# Fitting a minibinder to a helical surface of pea Pi49

A helix with small side chains on its exposed face poses a particular chemical problem. Glycine and alanine offer little surface to grip and leave the backbone accessible, while nearby charged residues must either stay in water or find polar partners. Such a helix, together with a neighboring helical segment and several loops, formed the site considered here on disease resistance response protein Pi49 from Pisum sativum.

Target sequence: MGVFNVEDEITSVVAPAILYKALVTDADNLTPKVIDAIKSIEIVEGNGGAGTIKKLTFVEDGETKHVLHKVELVDVANLAYNYSIVGGVGFPDTVEKISFEAKLSAGPNGGSIAKLSVKYFTKGDAAPSEEQLKTDKAKGDGLFKALEGYCLAHPDYN

Starting binder, 65 residues: PSAEDMTPEEFEAHVREAAEEVLEAQRQGASAREIQRIFSRYAKGMSDKGIVKFHFRFLELLEEQ

In silico complex, binder last:
Amino acid sequence: MGVFNVEDEITSVVAPAILYKALVTDADNLTPKVIDAIKSIEIVEGNGGAGTIKKLTFVEDGETKHVLHKVELVDVANLAYNYSIVGGVGFPDTVEKISFEAKLSAGPNGGSIAKLSVKYFTKGDAAPSEEQLKTDKAKGDGLFKALEGYCLAHPDYN
Amino acid sequence: PSAEDMTPEEFEAHVREAAEEVLEAQRQGASAREIQRIFSRYAKGMSDKGIVKFHFRFLELLEEQ
């Protein structure tokens, strides 16, 4: 089994606690409001903490699909959130598991630095395809920017 | 005004004006809260989808600088 780690870092003018609230705490409610393709995010097991299973329902290529996320870590004090994909639409034949680790910290002038680490667990010596890496990055960037925009447009959001 | 109500030219001018004001504020050491207030003034009245479209273009313009 190969393990391929992809890291990304994004700065934001949104304060870390507010950005974490949008991206993690309120994401189930906010994400469907700001991303047209995502129809719902529902807890199907658990209460939101580690071990929770969430079902994300979305439209892709005119079809309704879902993916299941397992929450691995919710650490509000350190502004960290980890999860893994555990079901729903399939991975490429070469990928067995994908896990995500996210952490926010203070950035310049009261903003944030967001670090994301994505681990692809692959079969044998296979690596994630360039296309998969591009697609996954675009989806993650889109989610981040959409919820960041929500925070920026709603100054009364705590 | 909603992003949906603007012509492409009006939308681009609106986003560019927001980006210019934010960049100038950043040069003068504005806090994240002040930057947020500038953005929110330009986004006032937009739908959630309009806000996303506006913000994506806003970020593109900031990267051009």
């Amino acid at each position: 089994m190969g393990v391929f780690n992809v890291e990304d870092e994004i700065t934001s003018v949104v304060a870390p606690a507010i950005l974490y609230k949008a991206l993690v705490t309120d994401a189930d409610n906010l994400t469907p409001k700001v991303i047209d393709a995502i129809k719902s995010i529902e807890i199907v097991e658990g209460n939101g903490g580690a071990g929770t299973i969430k079902k994300l329902t979305f439209v892709e290529d005119g079809e309704t699909k879902h993916v299941l996320h397992k929450v691995e870590l919710v650490d509000v004090a350190n502004l960290a959130y980890n999860y893994s994909i555990v079901g729903g639409v399939g991975f490429p034949d070469t990928v067995e598991k994908i896990s995500f680790e996210a952490k926010l910290s203070a950035g310049p002038n009261g903003g944030s630095i967001a670090k994301l680490s994505v681990k692809y667990f692959t079969k044998g010596d296979a690596a994630p395809s360039e296309e998969q890496l591009k697609t996954d990055k675009a989806k993650g960037d889109g989610l981040f920017k959409a919820l960041e925009g929500y925070c920026l447009a709603h100054p009364d959001y705590n | 005004p909603s992003a949906e109500d603007m012509t492409p030219e009006e939308f681009e001018a609106h986003v560019r004006e927001a980006a210019e004001e934010v960049l100038e504020a950043q040069r003068q050491g504005a806090s994240a809260r002040e930057i947020q207030r500038i953005f929110s003034r330009y986004a006032k009245g937009m739908s959630d989808k309009g806000i996303v479209k506006f913000h994506f273009r806003f970020l593109e313009l900031l990267e051009e600088q």

All structures and binding effects described here were computed, and none was measured.

The binder met the target with its second and third helices. From helix 2, Ala32 lay against the target loops bearing Val13 and Asn109, while Gln36, Phe39 and Ser40 gathered around target Leu152 and Ala153. From helix 3, Ile51, Val52, His55, Phe56 and Leu59 followed the target helix between Gly142 and Ala153. Binder Asp48 touched target Tyr150, and binder Lys49 formed a salt bridge with target Asp36.

Each mutant was made from the best design so far, called the baseline, and compared with it. All replacements were in the binder.

## p.Ala3Val

In our computational screen, p.Ala3Val was predicted to strengthen binding. Position 3 lay in a loop near the binder's amino terminus, where neither alanine nor the larger, branched valine made a persistent contact with the target. The contacts therefore did not explain the gain. Val3 was carried forward.

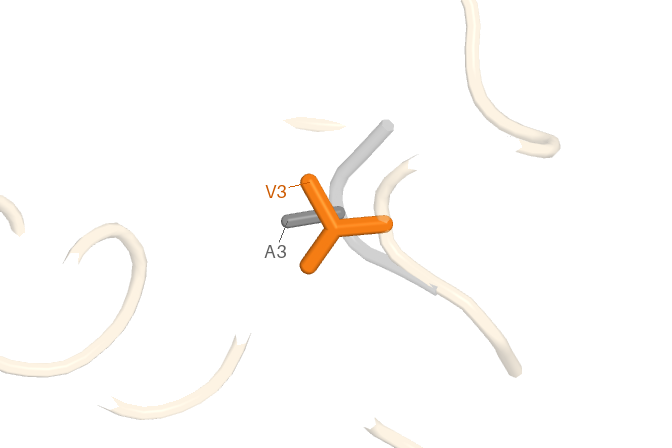
The p.Ala3Val site, with the old side chain gray and the new one orange; target residues, blue in other close-ups, are too distant to appear. These views use one predicted model apiece and draw its polar contacts as dashes; the text counts only contacts that most of the models share.

## p.His55Tyr

Against the baseline, the advantage in predicted binding went to p.His55Tyr. In helix 3, histidine had rested against target Lys145, Glu148, Gly149 and Leu152, hydrogen bonding to the backbone of Lys145 and Gly149. Tyrosine kept these neighbors, gave up the backbone bonds and formed a hydrogen bond to Glu148, which histidine had also done in the starting model. Elsewhere, binder Lys49 gained contact with target Lys33, and binder Ile51 lost contact with target Gly149.

The larger ring may have covered this patch better while placing its hydroxyl well for the glutamate. Tyr55 joined Val3 in the baseline.

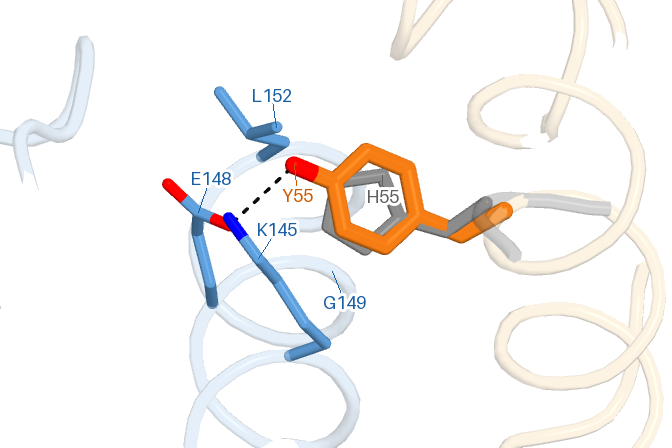
The p.His55Tyr replacement beside target Lys145, Glu148, Gly149 and Leu152.

## p.Gln26Met

The replacement p.Gln26Met was likely a wash, with computed binding about the same as before. It exchanged a polar amide for a nonpolar thioether in helix 1. Neither side chain engaged the target steadily, consistent with the lack of effect. The baseline kept Gln26.

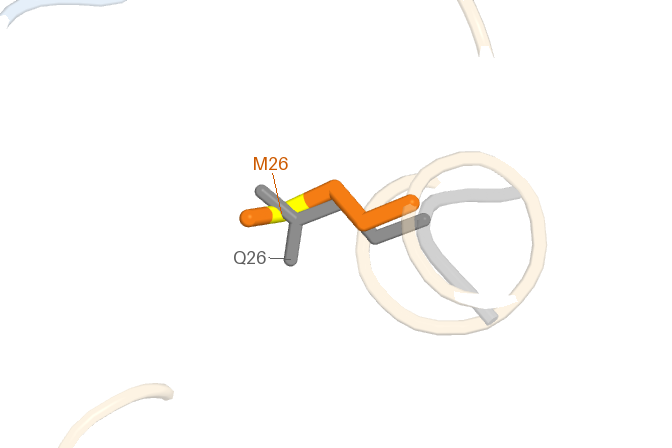
The p.Gln26Met site, with no target residue near enough to be drawn.

## p.Gln36His

In silico, p.Gln36His was expected to lower affinity sharply. Glutamine in helix 2 had hydrogen bonded to the backbone of target Cys151 and touched Leu152 and Pro155. Histidine stayed against Leu152, bonded to its backbone instead, and lost Pro155. Binder Ile51 regained target Gly149, but this did not compensate. A rigid imidazole probably could not reproduce the reach of the flexible amide, and Gln36 stayed.

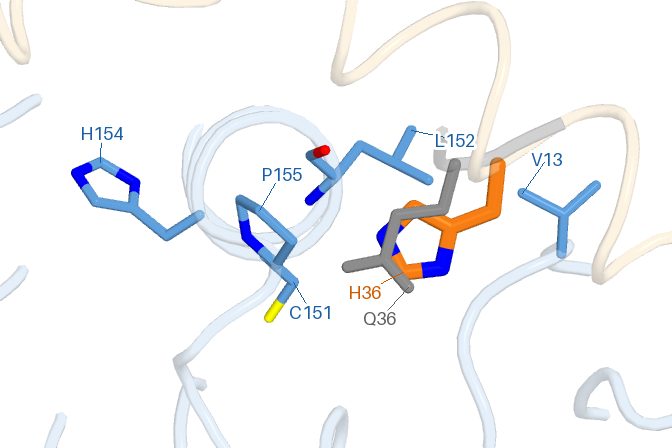
The p.Gln36His replacement with target Val13, Cys151, Leu152, His154 and Pro155.

## p.Phe39Tyr

The predicted effect of p.Phe39Tyr was binding neither clearly stronger nor weaker. Phenylalanine in helix 2 had covered target Leu152 and Ala153, whereas tyrosine touched only Leu152. Contacts also disappeared between binder Ser40 and target Ala153, and between binder Asp48 and target Tyr150. The added hydroxyl seemed tolerable despite these losses, but it found no steady hydrogen-bond partner on the target. Phe39 was retained.

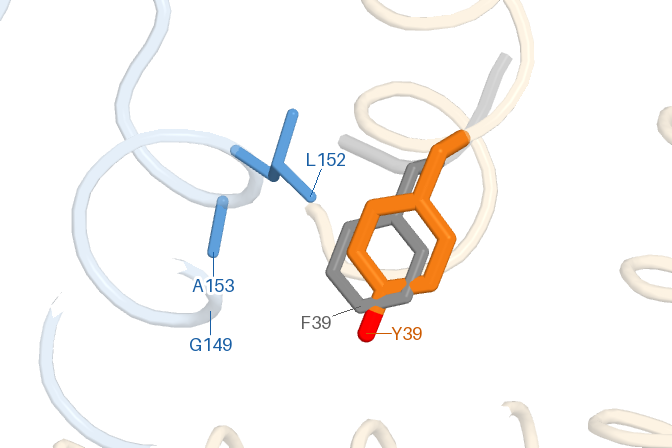
The p.Phe39Tyr replacement near target Gly149, Leu152 and Ala153.

## p.Tyr55Phe

When the p.Tyr55Phe mutant was compared with the baseline, its modelled binding was judged far worse. The ring still lay against target Lys145, Glu148, Gly149 and Leu152, and binder Lys49 gained contact with target Val34, but the hydrogen bond to Glu148 was gone. Because phenylalanine is tyrosine without its hydroxyl, the comparison pointed to that group as an important contributor. Tyr55 remained.

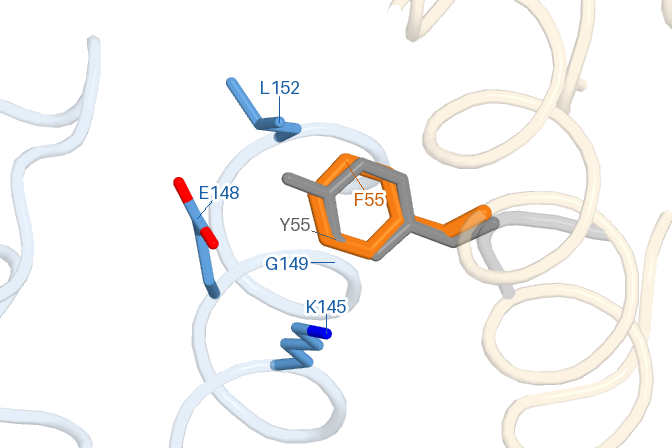
The p.Tyr55Phe replacement against target Lys145, Glu148, Gly149 and Leu152.

## p.Ile51Arg

Our screen predicted that p.Ile51Arg would greatly weaken binding. Isoleucine in helix 3 had made a nonpolar contact with target Ala153. With arginine, the binder could not be placed reliably, so no new contacts could be assigned. A long, charged side chain was plausibly a poor partner for the alanine methyl group. The mutant was set aside.

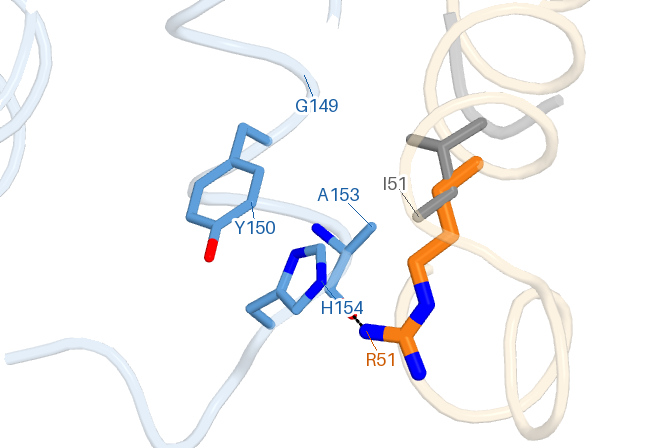
The p.Ile51Arg replacement with target Gly149, Tyr150, Ala153 and His154.

## p.Tyr55Asn

Between p.Tyr55Asn and the baseline, predicted binding favored the baseline by a wide margin. The mutant gave no dependable model of the complex. Asparagine can form hydrogen bonds, but it was probably too short to replace both tyrosine's bond to target Glu148 and its broad contact with the helix. Tyr55 was kept.

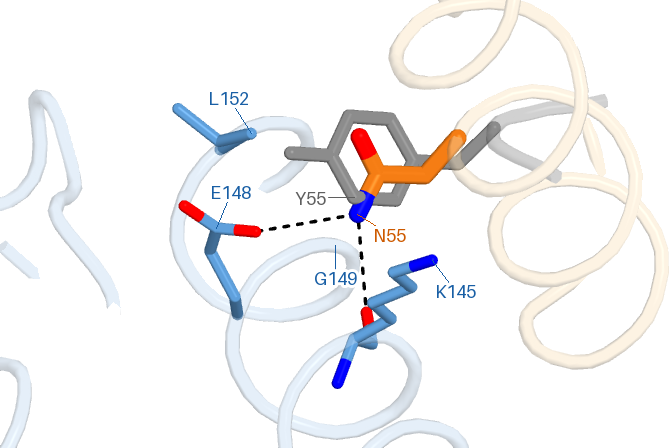
The p.Tyr55Asn replacement near target Lys145, Glu148, Gly149 and Leu152.

## p.Ile51Lys

By prediction, p.Ile51Lys was a major setback. Lysine preserved the contact with target Ala153 and added packing and a hydrogen bond with His154. Binder Asp48 also bonded to that histidine and binder Lys49 reached target Val34, although binder Ala43 lost its contact with Ala153.

Added contacts thus did not guarantee a better design. The cost of partly removing a charge from water may have outweighed them, an explanation that would also fit arginine. Ile51 stayed.

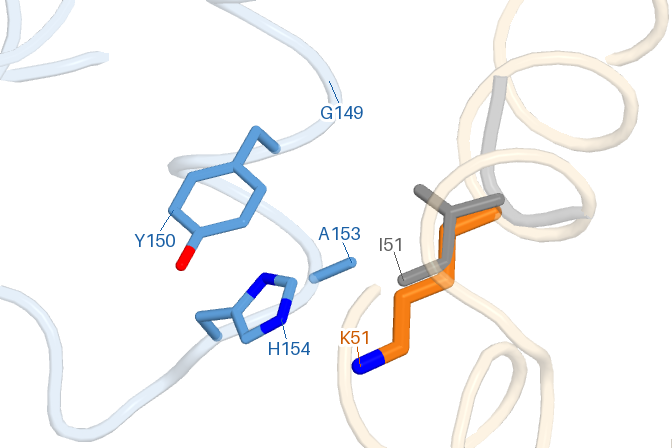
The p.Ile51Lys replacement beside target Gly149, Tyr150, Ala153 and His154.

## p.Ala32Ile

In silico, p.Ala32Ile was expected to lower affinity for the target. Alanine in helix 2 had nestled against target Val13 and Gly110, with a hydrogen bond joining its backbone to that of Asn109. Isoleucine touched Val13 and Asn109 but lacked this bond. Its branched bulk probably held the two main chains apart, and it was not adopted.

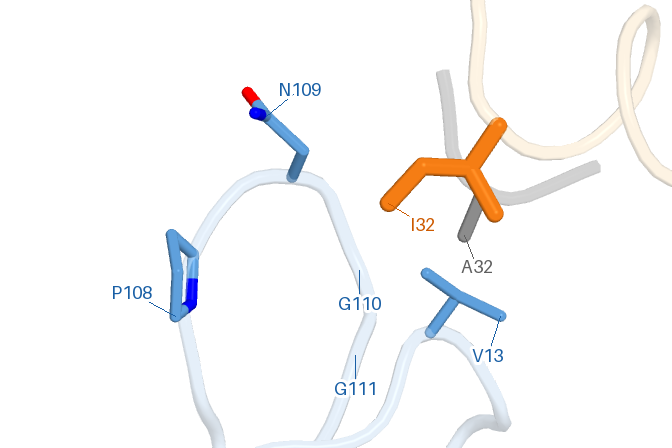
The p.Ala32Ile replacement with target Val13 and the stretch from Pro108 to Gly111.

## p.Phe56Asp

The computed effect of p.Phe56Asp was much weaker binding. Phenylalanine in helix 3 had spread across target Gly142, Lys145 and Ala146. Aspartate exchanged that packing for a salt bridge with Lys145, while binder Ile51 regained target Gly149. An ion pair at a protein surface competes with water, and this one apparently could not repay the loss of the ring. Phe56 was retained.

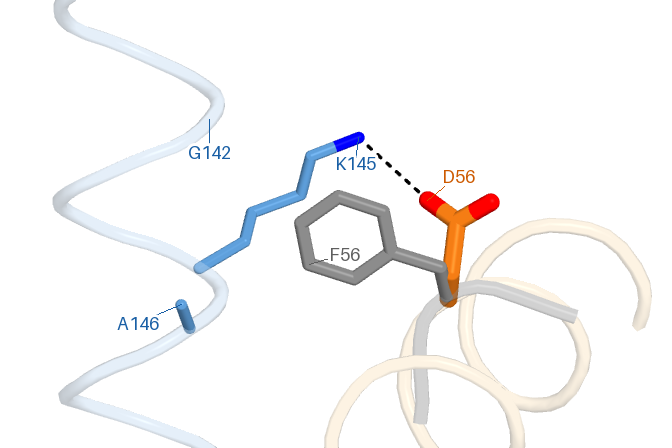
The p.Phe56Asp replacement facing target Gly142, Lys145 and Ala146.

## p.Phe39Trp

The p.Phe39Trp mutant was weighed against the baseline, and its predicted binding was far worse. Tryptophan kept target Leu152, but both it and binder Ser40 lost Ala153, while binder Ile35 gained target Val13. Tyrosine had lost the same Ala153 contacts without a clear penalty, so those losses alone did not explain the result. The bulkier indole may have disturbed the seating of helix 2. Phe39 stayed.

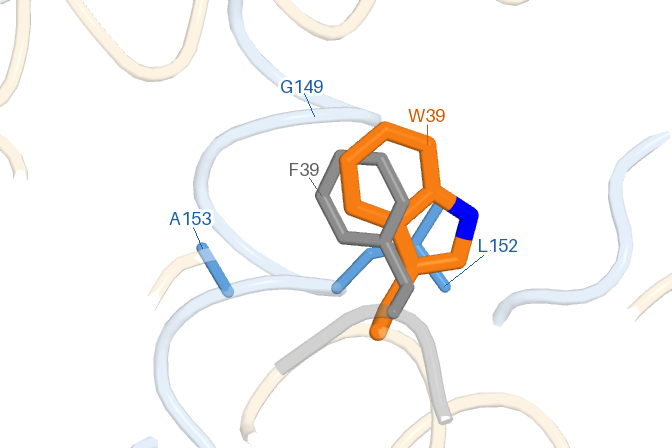
The p.Phe39Trp replacement beside target Gly149, Leu152 and Ala153.

## p.Asp48Trp

In the computational screen, p.Asp48Trp was predicted to weaken binding severely. Aspartate in helix 3 had leaned against target Tyr150, whereas the mutant's position on the target was too uncertain for contacts to be read. The large indole may simply have lacked room, and the baseline kept Asp48.

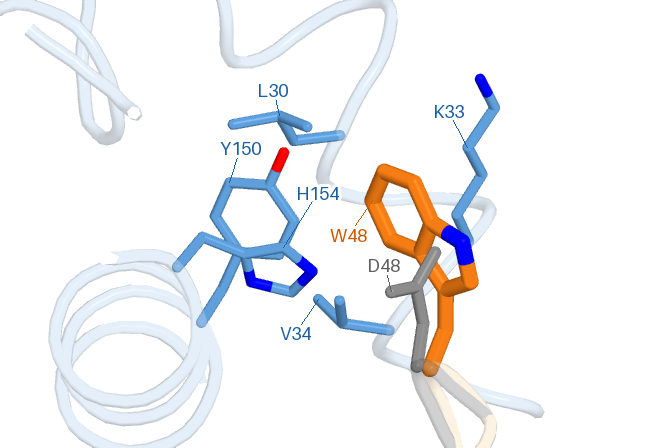
The p.Asp48Trp replacement among target Leu30, Lys33, Val34, Tyr150 and His154.

## p.Asp48Asn

In modelled binding, p.Asp48Asn and the baseline were roughly tied. Asparagine kept target Tyr150, touched Val34 and hydrogen bonded to the backbone of Lys33. Meanwhile, binder Lys49 lost target Lys33, and binder Val52 lost target Val34. Taken with the tryptophan result, this suggested that modest size or polarity mattered more here than negative charge. The baseline was unchanged.

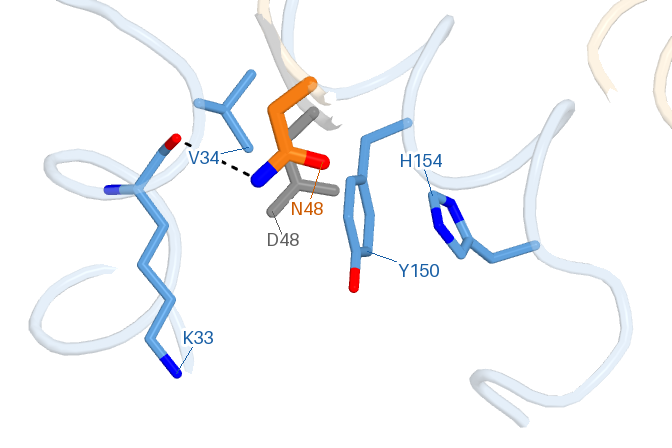
The p.Asp48Asn replacement with target Lys33, Val34, Tyr150 and His154.

## p.Val52Phe

The calculations marked p.Val52Phe as a large likely setback. From helix 3, both side chains touched target Val34 and Ala146, and in the mutant binder Asp48 also reached Val34. These contacts offered no evident reason for the decline. One possibility was that a ring in a space suited to valine wedged the surfaces apart. Val52 remained.

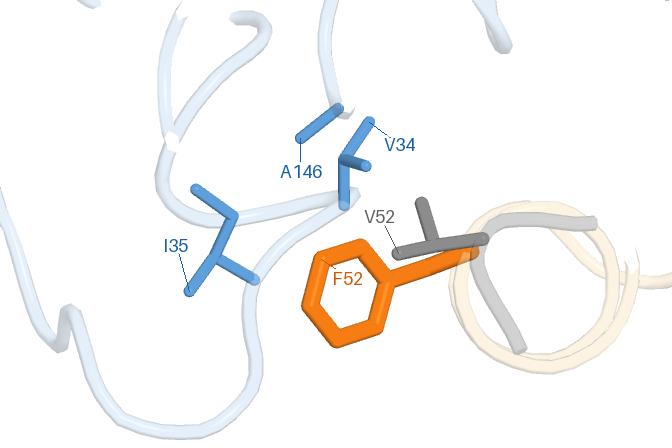
The p.Val52Phe replacement near target Val34, Ile35 and Ala146.

## p.Tyr55Asp

In silico, p.Tyr55Asp was expected to reduce affinity greatly, and no trustworthy bound arrangement emerged. Aspartate removed the ring that had covered the target helix and would have brought a negative charge near target Glu148. Repulsion may have contributed, although neutral asparagine had also fared poorly, so losing tyrosine's ring and hydroxyl could have been enough. Tyr55 stayed.

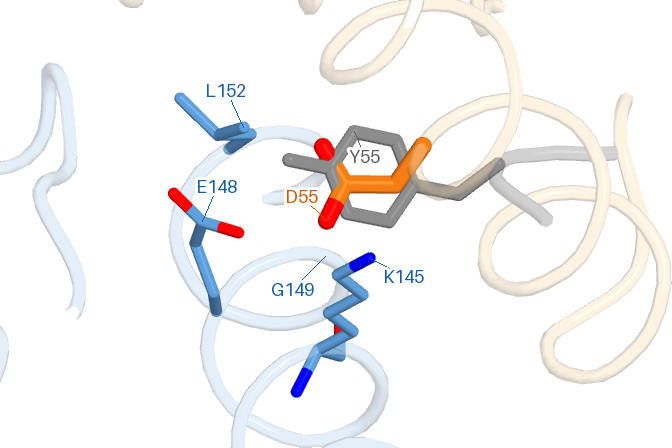
The p.Tyr55Asp replacement with target Lys145, Glu148, Gly149 and Leu152.

## p.Ala32Gly

The predicted effect of p.Ala32Gly was stronger binding. Glycine gave up alanine's packing against target Val13 and Gly110 but preserved the backbone hydrogen bond with Asn109. Although glycine usually costs some helix stability, removing the methyl group may have let the main chains meet more comfortably. This fitted the order at the position, with glycine ahead of alanine and alanine ahead of isoleucine. Gly32 was carried forward.

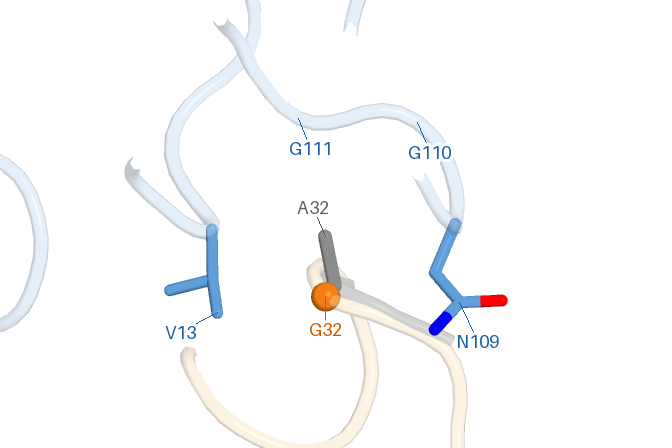
The p.Ala32Gly replacement beside target Val13, Asn109, Gly110 and Gly111.

## p.Ala3Val/p.Ala32Gly/p.His55Tyr

The best design overall carried p.Ala3Val/p.Ala32Gly/p.His55Tyr. Its predicted binding was far better than that of the starting binder, and its interface was modelled with confidence.

Final sequence: PSVEDMTPEEFEAHVREAAEEVLEAQRQGASGREIQRIFSRYAKGMSDKGIVKFYFRFLELLEEQ

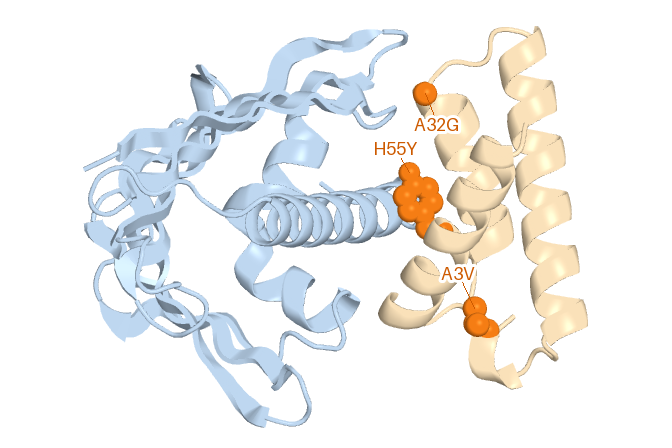
The whole final complex, with the target pale blue, the binder pale orange and p.Ala3Val/p.Ala32Gly/p.His55Tyr marked by orange spheres.

## What the predictions favored in a Pi49 binder

On binder helix 3, the predictions favored tyrosine at 55, with its ring against the target helix and a hydrogen bond to target Glu148. Around it they favored phenylalanine at 56 over target Gly142, Lys145 and Ala146, compact valine at 52 between target Val34 and Ala146, and nonpolar isoleucine at 51 against target Ala153. Position 48 accepted either aspartate or asparagine beside target Tyr150.

On helix 2, they favored glycine at 32, bonded backbone to backbone with target Asn109, and phenylalanine or tyrosine at 39 against target Leu152. Glutamine was preferred to histidine at 36, although the final model retained only its packing against Leu152. Binder Ser40, Ala43, Lys49 and Leu59 also touched the target but were never varied, and the benefit of Val3 remained unexplained.

The changes to avoid, according to these predictions, were substantial added bulk at binder positions 32, 39, 48 and 52, positive charge at 51, loss of the hydroxyl or ring at 55, and the exchange of aromatic packing for a salt bridge at 56.